Target, UPF0235 protein HRbin37_00470 from bacteria: MPDPAEYFITKVIVQPKSTRDEIAGYENETLRVRVTSPPQQGKANERLREVIAREFKIPKSQVKILKGEKTRIKKILIQGITEDLFKSYIAKIAK

Starting minibinder: PPFLIYLYYRYRRSSRSRGAMAVFELLNEYWDVEDESEEEERLMELIGEAMRGLTREEVREVSRVLDEMMAEEEAAQ

Here is the predicted structure of the unmutated complex.
Amino acid sequence: MPDPAEYFITKVIVQPKSTRDEIAGYENETLRVRVTSPPQQGKANERLREVIAREFKIPKSQVKILKGEKTRIKKILIQGITEDLFKSYIAKIAK
Amino acid sequence: PPFLIYLYYRYRRSSRSRGAMAVFELLNEYWDVEDESEEEERLMELIGEAMRGLTREEVREVSRVLDEMMAEEEAAQ
Repeated sequence: MPDPAEYFITKVIVQPKSTRDEIAGYENETLRVRVTSPPQQGKANERLREVIAREFKIPKSQVKILKGEKTRIKKILIQGITEDLFKSYIAKIAK
Repeated sequence: PPFLIYLYYRYRRSSRSRGAMAVFELLNEYWDVEDESEEEERLMELIGEAMRGLTREEVREVSRVLDEMMAEEEAAQ
């Protein structure tokens, strides 16, 4: 029996050189994420994946970057999370 | 994006992977679409729907190809 083939795709705007690693908000179907890493693409991408994995309690390997690896605006695919579960986590963070 | 095109051609030789092929075709379109357009939003929805229709084997194949794509992009930096 296959694992749930649940995927969620969303746009992310990354703010590097922040004072802390955090999900800053979700508006207009766009996740805003602050990372402490420098703006170098590889470091910001890895820290982004770490932050998302931590917040949604999934392995980092389940966070894929589909588009925008060399820009601050990225499109990501998150394996193992439904849109409903994603939104419930976001509602907790938005407090 | 030459990397997604390369993976598409490598993958299209598998006749058992029609669902995965559909996902890669959508990703190829998605790559060139203008950010924040209605077409981008529509393609994101279509990709999500196509992923939900995959067999377990197809999910693993798509996941492996996406991992290779990310690894190739990382190596190019």

The site centres on target strands that offer hydrophobic side chains (Tyr7, Ile9, Leu66) among lysines (Lys11, Lys64, Lys67, Lys75), with a helix and loops alongside. The binder meets it mainly with helices 2, 3 and 4 and an acidic loop. All structures and binding outcomes here are predicted, not measured. Each candidate is compared with the reference, the best design so far, initially the starting minibinder.

## Candidate 1: Arg52Ser

Binder Arg52, in helix 3, only grazes target Ala5. Against the reference, Arg52Ser is predicted to be equivalent. Serine grazes Ala5 too, so the long side chain apparently adds little here. The reference stands.

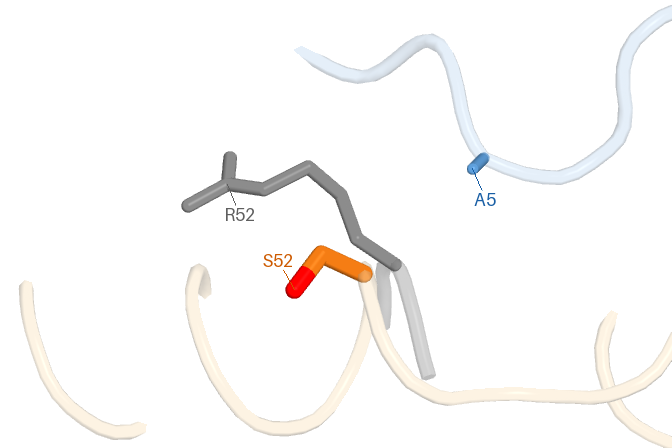
Arg52Ser beside target Ala5, with the old side chain gray, the new one orange and target residues blue. In every panel, a dashed line is a polar contact in that particular model; some don't hold up in repeat predictions, and the text doesn't count them.

## Candidate 2: Glu41Lys and Asp67Leu

Binder Glu41 (helix 3) has no steady contact, while Asp67 (helix 4) forms a salt bridge with target Lys64. Versus the reference, this variant is probably the weaker binder, and it is dropped. No reliable pose emerges. Leucine cannot keep the salt bridge, and another lysine may suit this positive surface poorly.

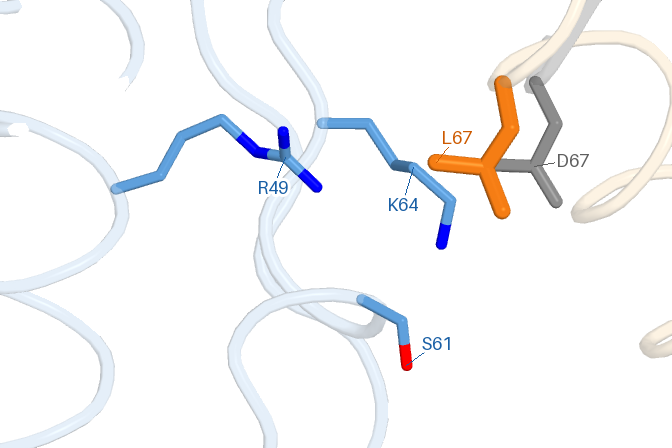
Asp67Leu with target Arg49, Ser61 and Lys64.

## Candidate 3: Glu41Ala

The same non-contacting binder glutamate now becomes alanine. Modelling suggests that the binder retains its affinity, and the reference is unchanged. Alanine makes no steady contact either, so this negative charge looks dispensable.

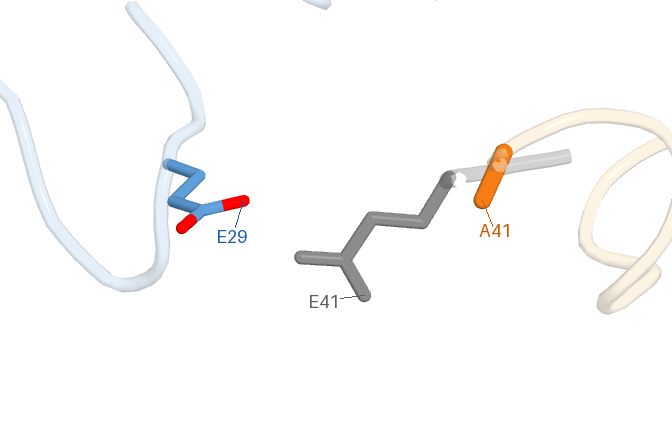
Glu41Ala with target Glu29.

## Candidate 4: Met69Val and Met70Glu

In binder helix 4, Met69 rests against target Leu66, and Met70 against target Lys64 and Ile65. Carrying both mutations, the binder is predicted to interact more weakly than the reference, which stays. Its placement is uncertain. Packing or helix stability may suffer, but neither mutation can be blamed alone.

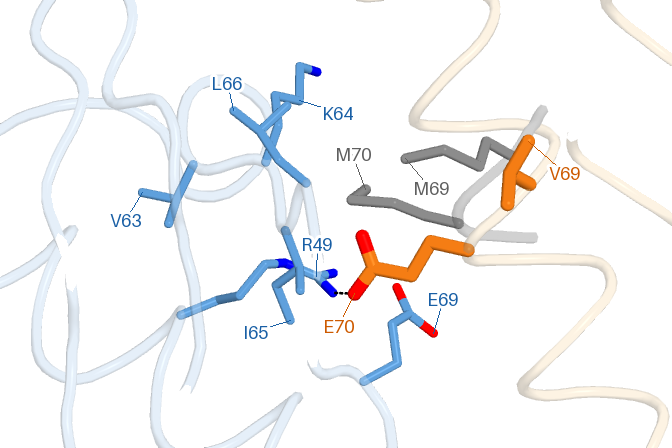
Met69Val and Met70Glu with target Arg49, Lys64, Ile65, Leu66 and Glu69.

## Candidate 5: Glu40Tyr and Leu66Glu

Binder Glu40 (helix 3) pairs with target Lys75, and binder Leu66 (helix 4) lies against target Lys64 and Leu66. The change seems to hurt predicted binding and is discarded. No pose is convincing, plausibly because it removes a salt bridge and puts a charge into a hydrophobic contact.

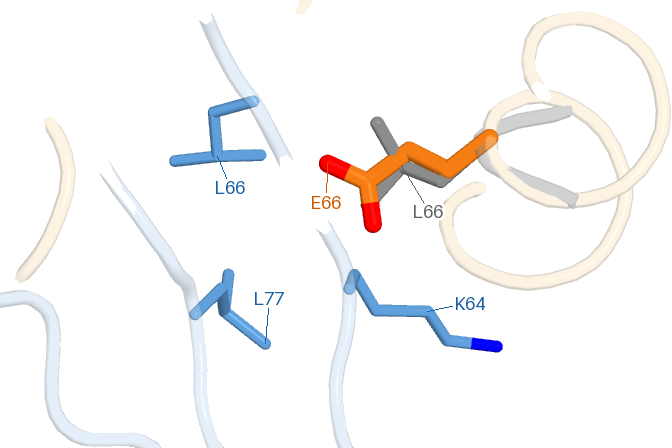
Leu66Glu, laid onto the reference pose, with target Lys64, Leu66 and Leu77.

## Candidate 6: Met44Asn and Glu49Asp

In binder helix 3, Met44 contacts target Ile9 and Thr10, while Glu49 has no steady partner. The computed verdict is better, making this the new reference. Asn44 just brushes Ile9, Asp49 remains unpartnered, and binder Asp35 gains a salt bridge to target Lys11. A smaller residue at 44 may let the acidic loop settle, though the mutations are not tested separately.

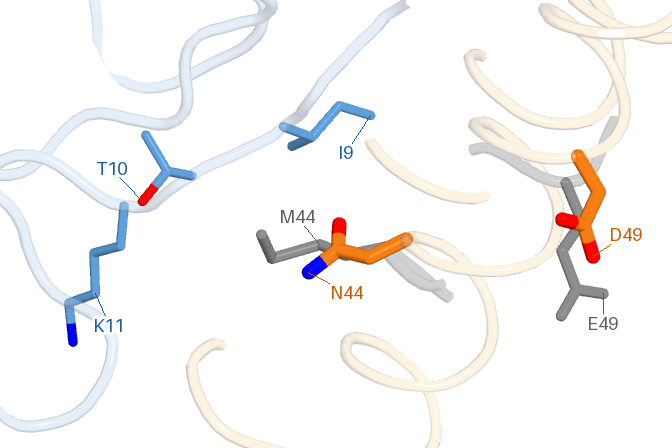
Met44Asn and Glu49Asp with target Ile9, Thr10 and Lys11.

## Candidate 7: Tyr30His and Ser63Lys

Binder Tyr30 (helix 2) lies against target Leu66, Lys67 and Lys75, with a backbone hydrogen bond to Lys67. Binder Ser63 (helix 4) hydrogen-bonds to target Lys64. This variant is probably far weaker than the reference and is rejected. It has no dependable pose. Histidine offers less packing surface, and lysine at 63 would face a like charge.

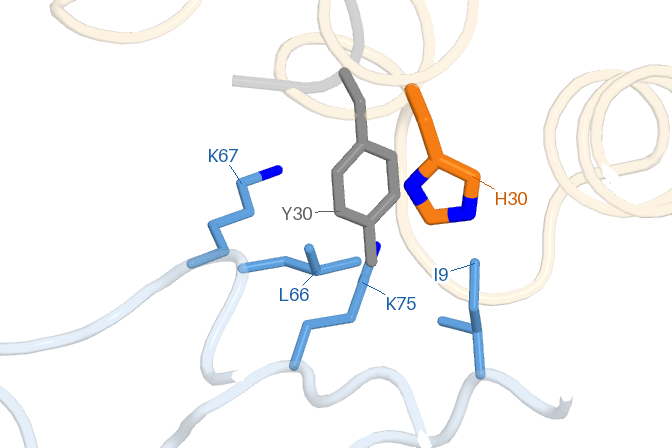
Tyr30His with target Ile9, Leu66, Lys67 and Lys75.

## Candidate 8: Glu40Tyr and Ser63Ile

These mutations replace the binder's salt bridge partner for target Lys75 and its hydrogen-bonding serine beside target Lys64. Modelling suggests a large loss of affinity, so the reference holds. The binder finds no clear position, perhaps because two polar anchors go at once.

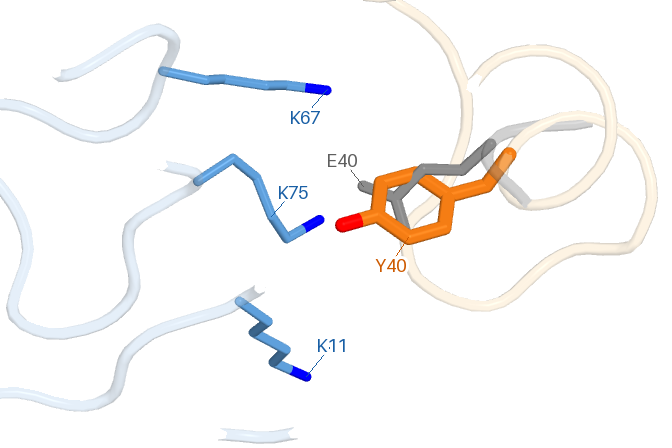
Glu40Tyr, laid onto the reference pose, with target Lys11, Lys67 and Lys75.

## Candidate 9: Met70Tyr and Glu73His

In helix 4, binder Met70 touches target Lys64 and Ile65, and binder Glu73 sits against target Glu69 despite their like charges. With this pair, the predicted interaction is weaker than that of the reference, which remains. The pose is unresolved. Any relief of repulsion may be outweighed by a poorly fitting ring.

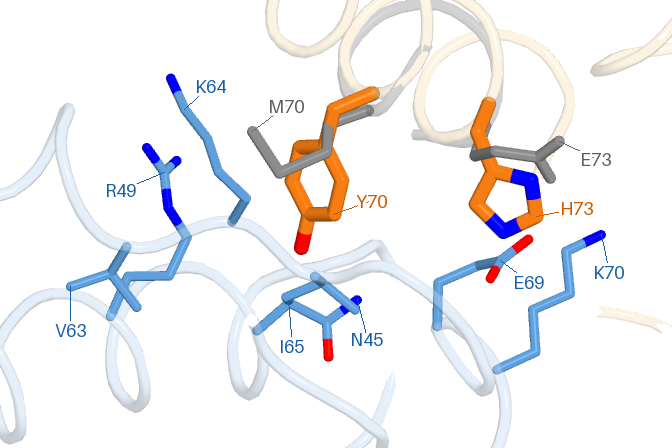
Met70Tyr and Glu73His, laid onto the reference pose, with target Asn45, Arg49, Lys64, Ile65 and Glu69.

## Candidate 10: Gln77Met

The binder's terminal Gln77 leans on target Lys70. The mutation seems to do nothing for predicted binding and is not kept. Methionine reaches target Glu69 as well as Lys70, but contacts at a presumably mobile chain end may be worth little.

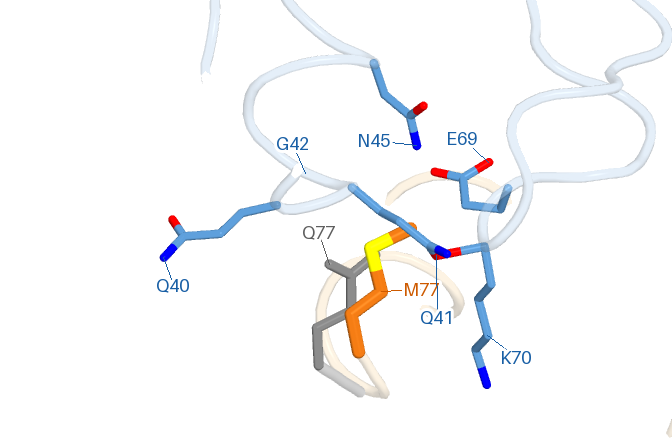
Gln77Met with target Gln41, Glu69 and Lys70.

## Candidate 11: Glu40Asp and Glu73Pro

Binder Glu40 bridges to target Lys75, and binder Glu73 adjoins target Glu69. The prediction is far worse than for the reference, which is retained. No trustworthy pose results. Aspartate keeps the charge but may fall short of the lysine, and proline is likely to disrupt helix 4.

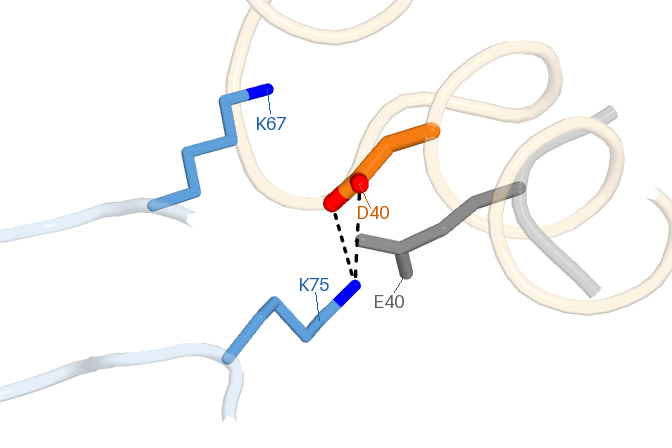
Glu40Asp with target Lys67 and Lys75.

## Candidate 12: Glu29Arg and Met69Val

Binder Glu29 (helix 2) has no steady contact, and binder Met69 now only skims target Ile65 and Leu66. Versus the reference, the variant is probably weaker and is set aside. Its docking is uncertain. Arginine adds positive charge against a lysine-rich target, while β-branched valine favors helices less than methionine does.

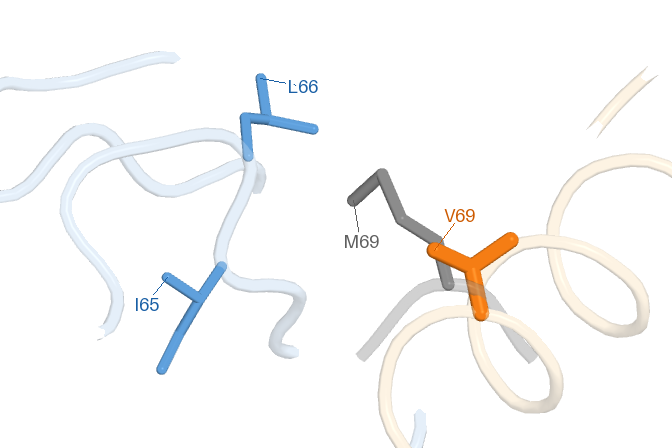
Met69Val with target Ile65 and Leu66.

## Candidate 13: Met69Val and Gln77Asn

Binder Met69, lightly touching target Ile65 and Leu66, changes together with Gln77, which contacts target Lys70. Modelling suggests lost affinity, and the reference stays. Again no pose is secure. Every candidate containing Val69 has fared worse, which casts suspicion on it, although it never appears alone.

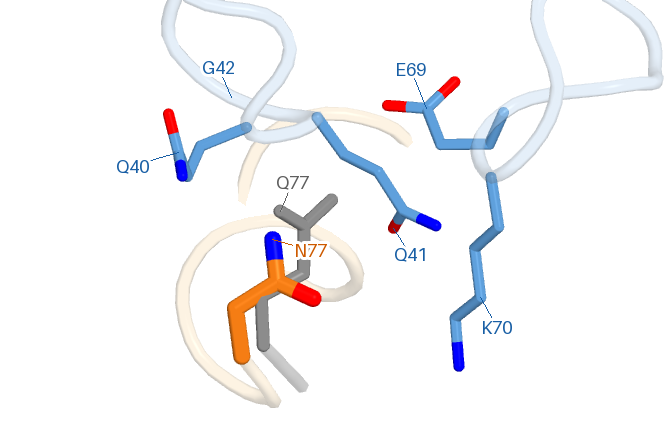
Gln77Asn with target Gln41, Glu69 and Lys70.

## Candidate 14: Asp35Ile and Glu36Gln

In the binder's acidic loop, Asp35 pairs with target Lys11 and Lys75, and Glu36 with Lys11. Carrying these mutations, the binder is expected to interact more weakly than the reference, so neither is kept. Its position is ill defined, probably because neutral side chains cannot replace those salt bridges.

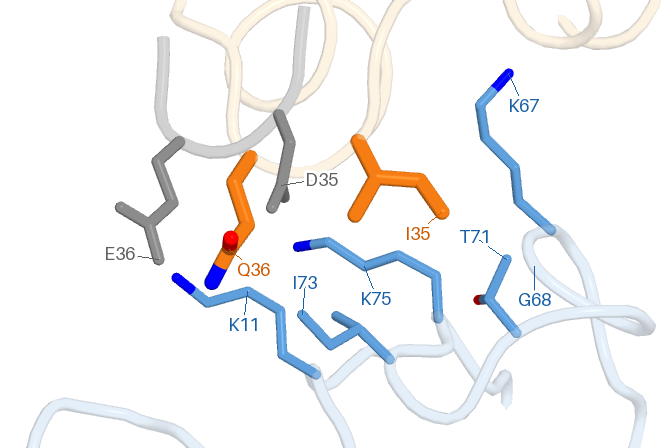
Asp35Ile and Glu36Gln with target Lys11, Lys67 and Lys75.

## Candidate 15: Gly48Val and Glu74Leu

Binder Gly48 (helix 3) has no steady contact, and Glu74 (helix 4) scarcely reaches target Asn45. The change seems to help predicted binding greatly and gives the new reference. Val48 packs against target Tyr7 and Ile9, and Leu74 against target Gly42. Binder Trp31 and Glu40 also gain contacts with target Lys67, by packing and a salt bridge respectively. Covering more nonpolar surface is the likely benefit, though the credit cannot be divided.

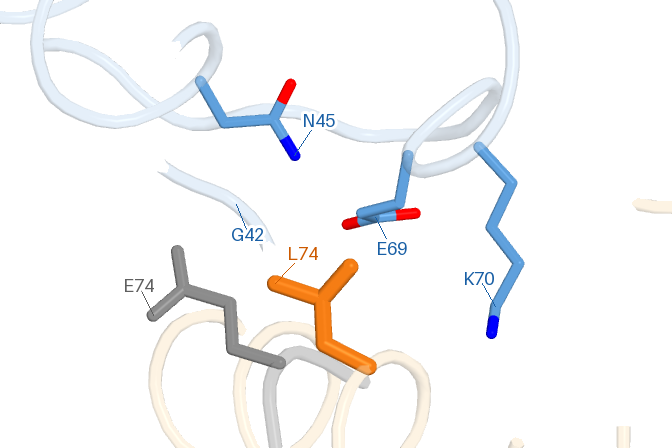
Glu74Leu with target Gly42, Asn45, Glu69 and Lys70.

## Candidate 16: Met69Phe

Binder Met69 makes only glancing contact with target Ile65 and Leu66. Met69Phe is computed to be equivalent, leaving the reference in place. The ring merely brushes target Glu69, and the binder's Leu66 loses contact with the target's Leu66. Bulk at 69 appears tolerated but unrewarded.

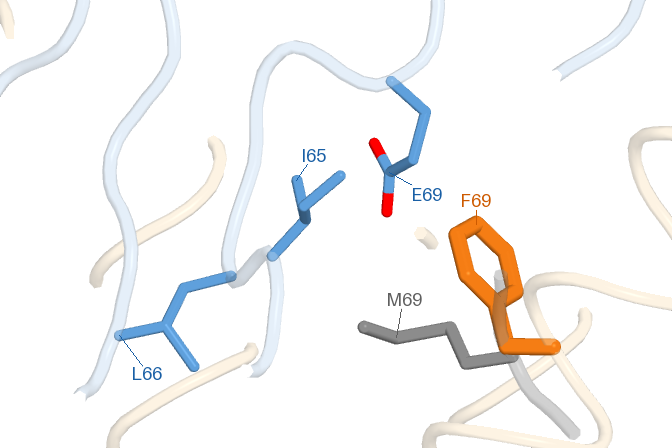
Met69Phe with target Ile65, Leu66 and Glu69.

## Candidate 17: Asn44Tyr and Leu66His

Binder Asn44 now rests on target Ile9, and binder Leu66 on target Lys64 and Leu66. This variant is probably much weaker than the reference and is abandoned. The pose shifts: Tyr44 touches target Ile9, Lys11 and Lys75, while His66 keeps only target Leu66. Binder Asp35 trades target Lys11 for Lys67 and Thr71, Tyr30 leaves target Lys75, and Trp31 swaps packing on target Lys67 for a backbone hydrogen bond. Tyrosine may crowd the loop's lysine partners, and histidine may pack less well than leucine.

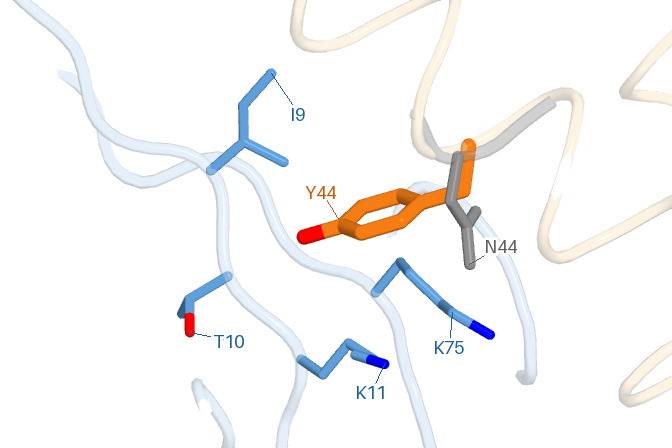
Asn44Tyr, with the reference binder laid onto the new pose, beside target Ile9, Thr10, Lys11 and Lys75.

## Candidate 18: Met70Glu

Binder Met70 now lies against target Arg49, Ile65 and Glu69. Modelling suggests that Met70Glu gains affinity, and it is adopted. Glutamate forms a salt bridge with target Arg49 and a hydrogen bond with Asn45 while still touching Glu69. These apparently outweigh the loss of binder Glu40's bridge to target Lys67. In candidate 4, Val69 or the earlier sequence background may have masked this benefit.

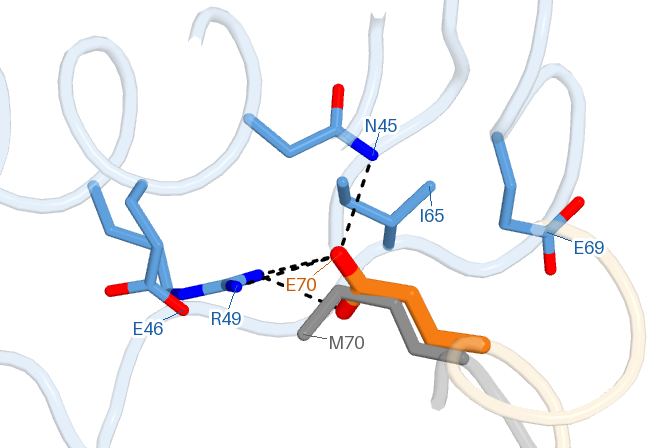
Met70Glu with target Asn45, Glu46, Arg49, Ile65 and Glu69.

## What this target wants

The best design is candidate 18, carrying Met44Asn, Gly48Val, Glu49Asp, Met70Glu and Glu74Leu. It is predicted to bind far better than the start, with a confidently modelled interface.

Final sequence: PPFLIYLYYRYRRSSRSRGAMAVFELLNEYWDVEDESEEEERLNELIVDAMRGLTREEVREVSRVLDEMEAEELAAQ

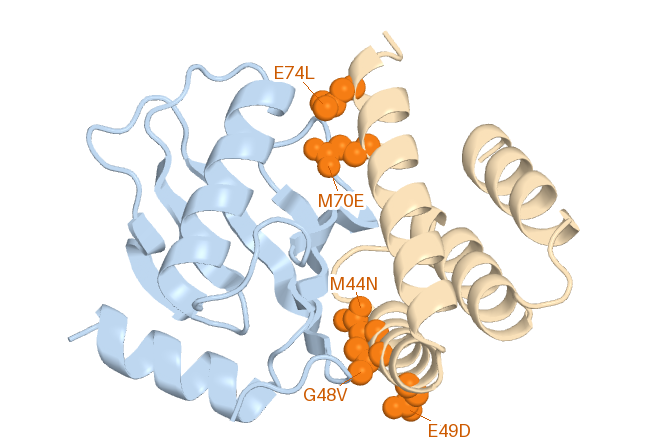
The final complex, with the target pale blue, the binder pale orange and mutated side chains as orange spheres.

The predictions favor hydrophobic packing framed by acidic side chains, though much of the evidence comes from paired mutations. Binder Ile47, Val48 and Met51 cover target Tyr7 and Ile9, with a modest asparagine at 44 beside them. Binder Tyr30 and Leu66 cover target Leu66, and binder Leu74 meets target Gln41 and Gly42. The backbones of binder Tyr30 and Val33 hydrogen-bond to target Lys67.

Around this packing, the target's positive charges call for partners: binder Asp35, Glu36 and Glu40 for Lys11 and Lys75, binder Ser63 and Asp67 for Lys64, and binder Glu70 for Arg49. Binder positions 41, 52 and 77 tolerate the single mutations tried.

The predictions argue against removing those polar partners, shortening Glu40 or adding positive charge. In the binder, they also discourage tyrosine at 44, polar residues at 66, valine at 69 and proline within helix 4.